Scientist: Which surface does the binder cover on this target, an XRE-family helix-turn-helix transcriptional regulator from Gammaproteobacteria?

Target: MSFPQRLAALRKERGLTQQQMADTIGVHISQLRRYEGGTTQPTIEVFRRIVLALSVSADMLLFDEGERGPDDRLKLQFEAVSKLDDKEREAVETVIAGVLHMHDAKRWQVATPSKNEPGTN

Starting minibinder: SRARRYLREARRILRKKRLTSEDAKRVNGYVIDAIDEYKGLSKKTEEKLDDFIGEVAIWQSNPKKFKRNARKFRRLLEEAIAQ

Backbone model:
């Protein structure tokens, strides 16, 4: 789905006419028609106004569902993490940081193979 | 009138045997220009033209689907020209 399609779909979902949408965004109706008609792209400044005026994420207007963000399994886990108390959330963040740190450290050992250390924990 | 001239140009493009995504963009450009110039355009016709613009924009990246609907689009433009 393209940006013109997403913008028009959002307007229709909210039950707005093109004039009402144009008024909400602060553009002339002819410009809104050009955005929805795919003849002109809004500037970044106008795009920011659209996002703010309609209280939507920029991702909603720029990407298809699932095009950005973690896969569905990780998404559900992150949603569960957002519901944890501060102490629990800190514990999860510490584990994630530690795993990512260990991952980075492994890259250094590939460049300089050392003698094996079997039995080391 | 200038509005009718723009609508006739959009209709002419829709008659092409092969329609491109640039053609869809040009069609919408002419229709928007026509709405801007159209004195006394009925609310009902304006809504139909706005729906037309949205549908053409959807098919801008899919010229085959755009062509399959070209007859419907031409008929709508003819109705608007007749007003």
């Amino acid at each position: 789905m393209s940006f013109p399609q997403r913008l028009a779909a959002l307007r229709k979902e909210r039950g707005l006419t093109q004039q009402q949408m144009a008024d909400t965004i602060g553009v002339h109706i002819s410009q809104l028609r050009r955005y929805e008609g795919g003849t002109t792209q809004p500037t970044i400044e106008v795009f920011r106004r659209i996002v703010l005026a309609l209280s939507v994420s920029a991702d909603m207007l720029l990407f298809d569902e699932g095009e950005r963000g973690p896969d569905d399994r990780l998404k559900l886990q992150f949603e569960a993490v957002s519901k944890l108390d501060d102490k629990e959330r800190e514990a999860v963040e510490t584990v994630i940081a530690g795993v990512l740190h260990m991952h980075d450290a492994k890259r250094w050992q590939v460049a300089t193979p050392s003698k094996n250390e079997p039995g080391t924990n | 009138s200038r509005a009718r001239r723009y609508l006739r140009e959009a209709r002419r493009i829709l008659r092409k045997k092969r329609l491109t995504s640039e053609d869809a963009k040009r069609v919408n450009g002419y229709v928007i220009d026509a709405i801007d110039e159209y004195k006394g355009l009925s609310k009902k016709t304006e809504e139909k033209l706005d729906d037309f613009i949205g549908e053409v924009a959807i098919w801008q990246s899919n010229p085959k689907k755009f062509k399959r609907n070209a007859r419907k689009f031409r008929r709508l433009l003819e109705e608007a020209i007749a007003q």

Colleague: A mostly helical, polar patch that includes the target's Q5, Q18, R33, R34, G37 and T39. The binder meets it with helices 2 and 3. All structures and binding effects here are computed and would need testing in the laboratory.

Scientist: The first trial puts K25R+D50Y into the binder. What happens?

Colleague: It is expected to reduce affinity sharply. K25 rests against the target's T39, while D50 touches Q18 and forms a salt bridge with R33. The variant has no reliable pose. Arginine keeps the charge at 25, but tyrosine removes it at 50, a plausible cause.

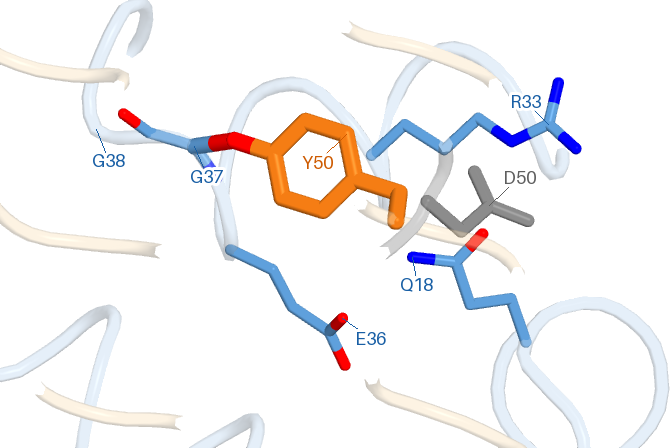
D50Y near the target's Q18 and R33, with the old side chain gray, the new one orange and target residues blue. Only one of the repeated predictions is pictured each time, with dashes for its possible hydrogen bonds; the text follows the consensus of the predictions, so the two can differ.

Scientist: And K25H+I35V?

Colleague: This pair is expected to reduce affinity. Both replacements shorten side chains that meet the target, K25 at T39 and I35 at R33. With the new pose uncertain, neither can be singled out.

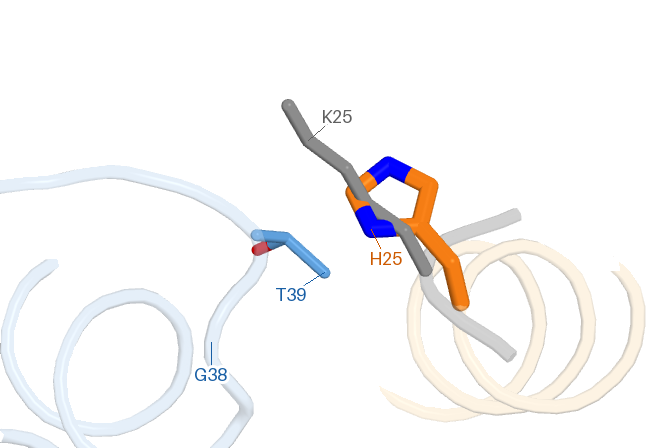
K25H beside the target's G38 and T39.

Scientist: What about K25T+I32L+D50W?

Colleague: Affinity is expected to fall steeply, and no dependable pose emerges. In the parent, still the starting design, I32 lies against the target's R33 and R34. Leucine branches differently, threonine has less reach toward T39, and tryptophan cannot replace D50's salt bridge.

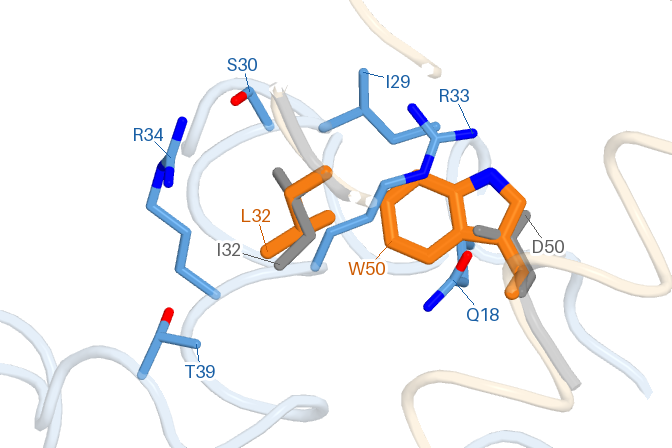
I32L+D50W overlaid on the parent's pose, near the target's Q18, R33 and R34.

Scientist: How does K25S+D50L+A57H fare?

Colleague: It too is expected to reduce affinity greatly, leaving the pose unresolved. Besides shortening 25 and removing the acid at 50, it puts a ring where A57 sits against the target's G37. Glycine lets a helix approach closely, so histidine may crowd it.

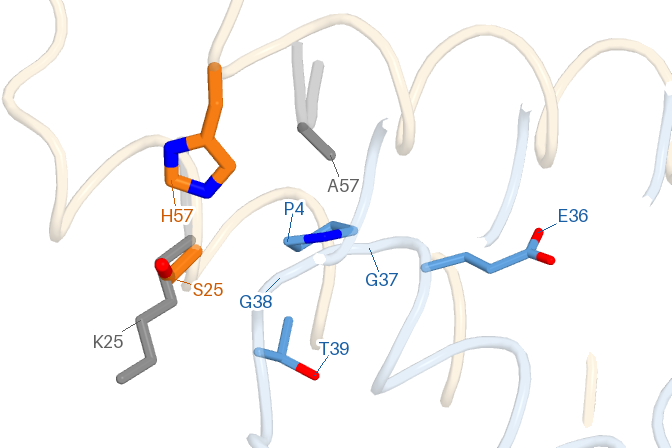
A57H+K25S overlaid on the parent's pose, near the target's E36, G37 and T39.

Scientist: And I32L+I53L?

Colleague: A large drop in affinity is expected. I32 contacts the target's R33 and R34, while I53 just grazes R33, E36 and G37. The variant cannot be placed confidently. Since leucine and isoleucine are isomers, shape probably matters at one or both positions.

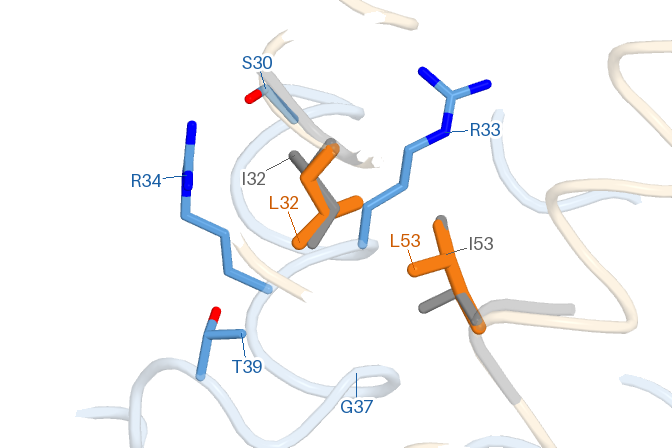
I32L+I53L overlaid on the parent's pose, near the target's R33, R34 and G37.

Scientist: What does I35V+D51V do?

Colleague: It is expected to leave affinity about unchanged, so the parent stays. V35 still rests on the target's R33, and position 51 loses only a glancing contact with K12. That makes K25H the likelier source of the earlier loss with I35V.

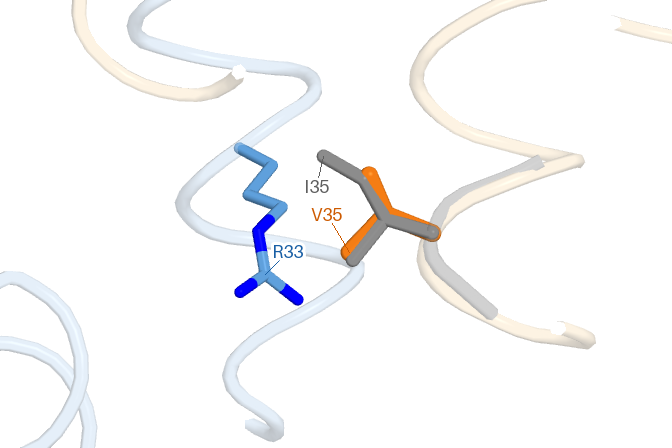
I35V beside the target's R33.

Scientist: What about I32V+F66L?

Colleague: This is expected to enhance affinity and becomes the parent. V32 keeps the target's R33 and trades R34 for T39, while position 66 has no lasting target contact either way. I53 now settles against R33 and E36, and D50 gains a backbone hydrogen bond with Q18. The binder gives up hydrogen bonds from N28 to G37 and D36 to S30, plus D33's salt bridge with R34. The smaller valine may let it reseat, though F66L could contribute.

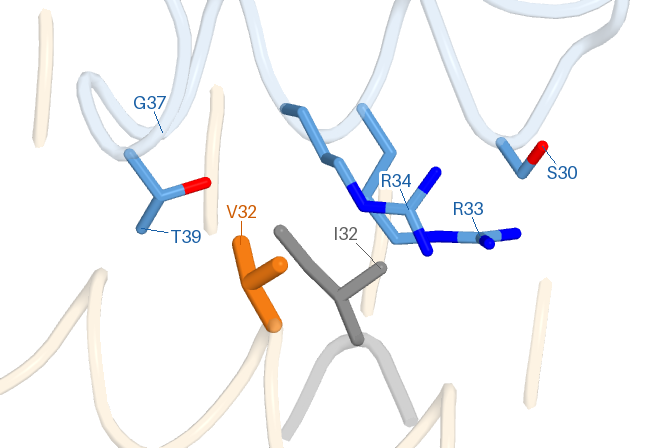
I32V near the target's R33, R34 and T39.

Scientist: From there, V32N+D50E+I58S?

Colleague: These are expected to reduce affinity severely, with no trustworthy pose. Polar side chains replace V32, against the target's R33 and T39, and I58, against A8, A9 and K12, probably sacrificing nonpolar packing. Glutamate keeps D50's charge but may be too long between Q18 and R33.

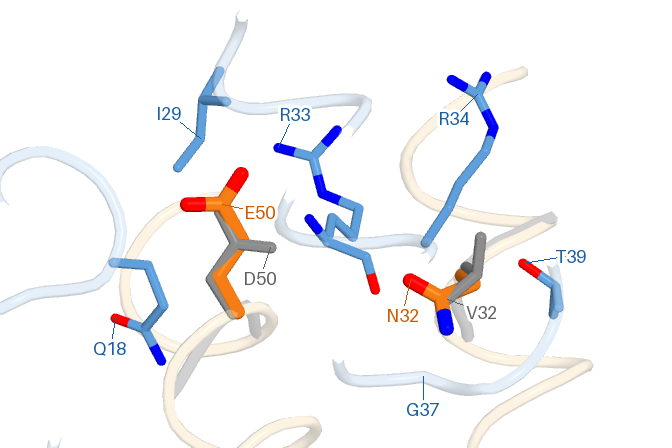
V32N+D50E overlaid on the parent's pose, near the target's Q18, R33 and T39.

Scientist: And G29T+S61Y?

Colleague: Expected affinity is much lower. G29 skims the target's G37 and T39, and S61, in a loop, hydrogen bonds to Q5. Both replacements add bulk that may not fit, although the pose is too uncertain to show it.

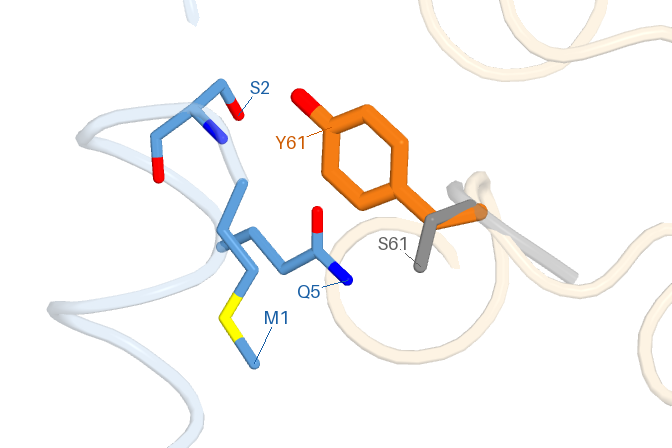
S61Y overlaid on the parent's pose, near the target's M1, S2 and Q5.

Scientist: How about D33N+K44E+F52M?

Colleague: Together they are expected to enhance affinity, and they are carried forward. None of these positions holds a steady target contact before or after, so the contacts do not explain the gain.

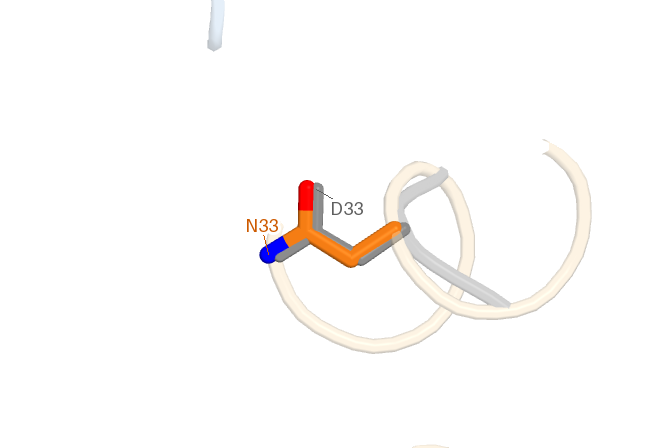
D33N, with no target residue near enough to be drawn.

Scientist: What follows from V32I+I53T+E55Y?

Colleague: The trio is expected to reduce affinity substantially, and the pose becomes doubtful. V32, here touching the target's R33, R34 and T39, grows again. Threonine offers less nonpolar surface than I53 to R33 and E36, and tyrosine removes an acid that brushes K12. Any could matter.

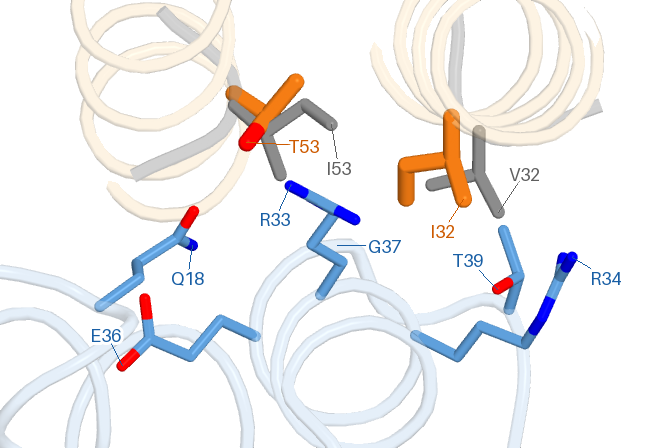
V32I+I53T near the target's R33, R34, E36 and T39.

Scientist: And D51W+W59Y?

Colleague: This pair is expected to enhance affinity greatly and becomes the parent. D51, by now in a salt bridge with the target's K12, gives way to a tryptophan that only grazes Q18. Neither residue at 59 makes steady target contact. The binder's E55 now pairs with K12, which may compensate, but the size of the gain is unexplained.

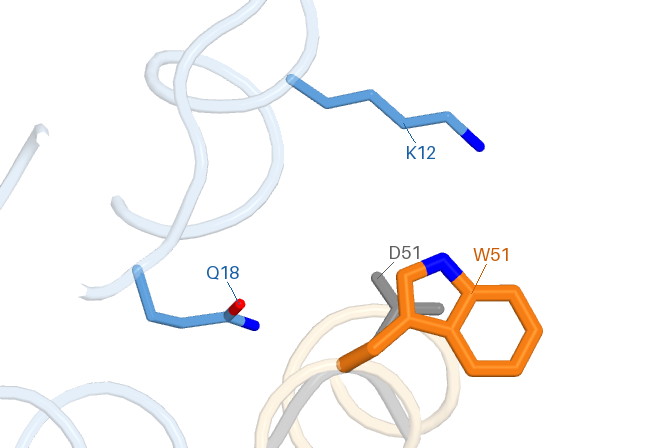
D51W near the target's K12 and Q18.

Scientist: What about A57H+I58F?

Colleague: A heavy loss of affinity is expected, without a credible pose. A57 lightly touches the target's P4, Q5, A8 and E36. I58 nestles against A8, A9 and K12, with a backbone hydrogen bond to Q5. Rings may be too bulky for such a close approach.

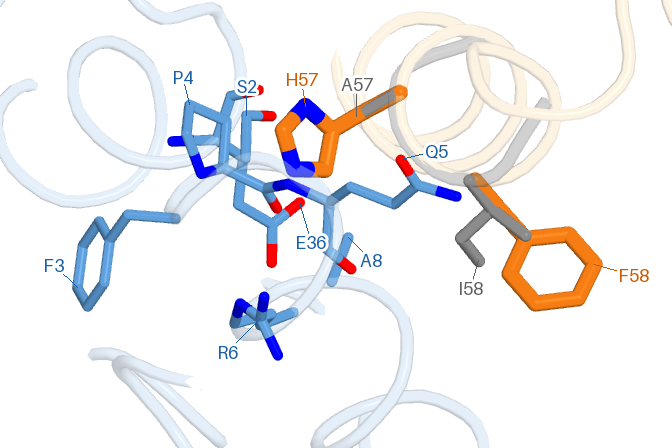
A57H+I58F overlaid on the parent's pose, near the target's P4, Q5, A8 and E36.

Scientist: And D36E+A57R?

Colleague: That is expected to reduce affinity markedly, with no settled pose. Lengthening D36 may disturb its salt bridge with the target's R34. Arginine at 57 could in principle pair with E36, but like histidine it may simply lack room.

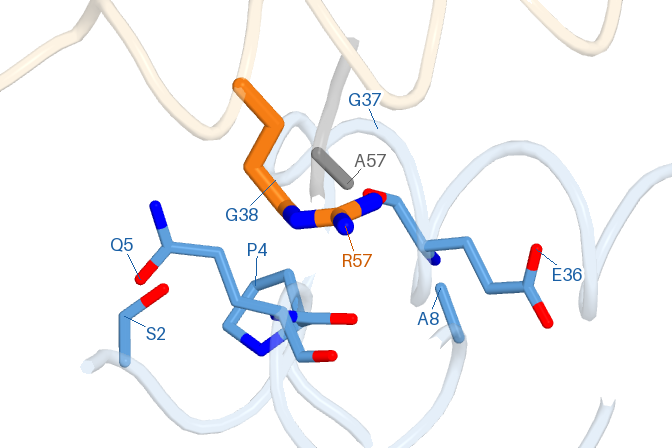
A57R near the target's P4, Q5, A8 and E36.

Scientist: How does L19F+D50F+I58Y do?

Colleague: It is expected to reduce affinity by a wide margin, and its placement is unreliable. L19 has no steady target contact. Likelier causes are losing D50's pairing with the target's R33 and forcing tyrosine into I58's space by A8 and A9.

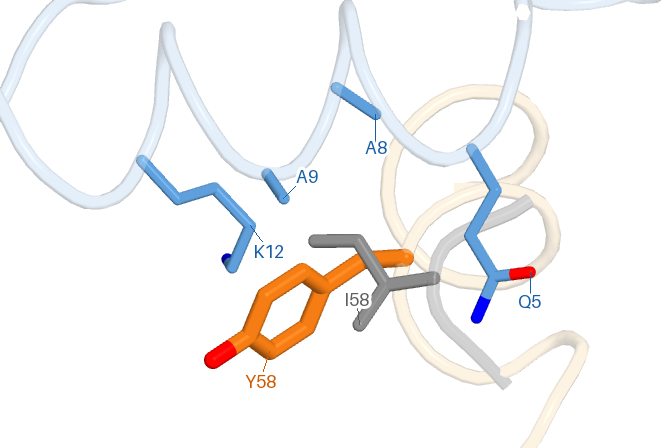
I58Y near the target's Q5, A8, A9 and K12.

Scientist: And D50M+W51L+I53V?

Colleague: Affinity is expected to decline sharply, again without a convincing pose. Methionine cannot form D50's salt bridge with the target's R33, valine trims I53's reach toward R33 and E36, and leucine replaces the ring near Q18. Their effects cannot be separated.

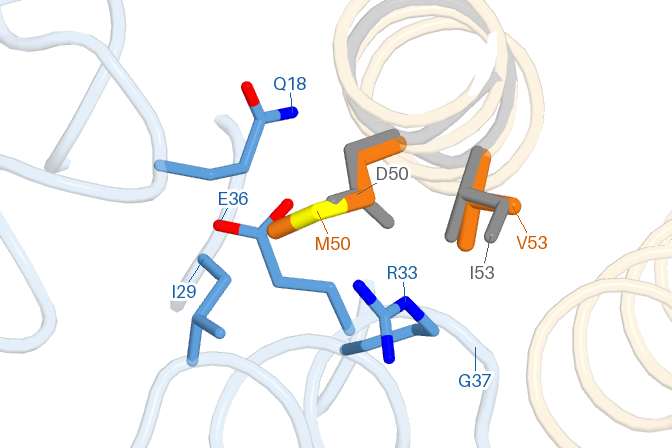
D50M+I53V overlaid on the parent's pose, near the target's Q18, R33 and E36.

Scientist: Which design comes out best overall?

Colleague: The one carrying I32V+D33N+K44E+D51W+F52M+W59Y+F66L. It has a confidently modelled interface and far higher predicted affinity than the start.

Final design: SRARRYLREARRILRKKRLTSEDAKRVNGYVVNAIDEYKGLSKETEEKLDWMIGEVAIYQSNPKKLKRNARKFRRLLEEAIAQ

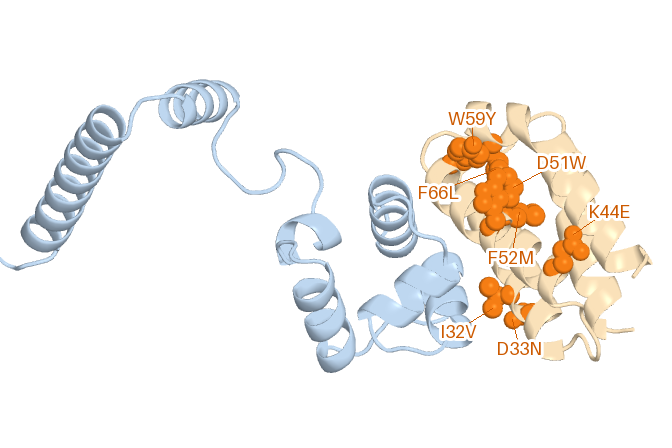
The whole final complex, with the target pale blue, the binder pale orange and side chains that differ from the start as orange spheres.

Scientist: So what does this target want from a binder?

Colleague: The predictions favor acids facing its basic residues: the binder's E46 and D50 at R33, D36 at R34, and E55 at K12. They also favor compact, branched nonpolar side chains around R33, namely valine at 32, isoleucine or valine at 35, and isoleucine at 53. At the target's N-terminal end, they favor I58 against A8 and A9, with polar Q60 and S61 hydrogen bonding to S2 and Q5.

They disfavor replacing K25, D50, I53 or I58, putting leucine at 32, and adding bulk at 29, 57 or 61. Because every replacement comes with others, these are inferences from combinations.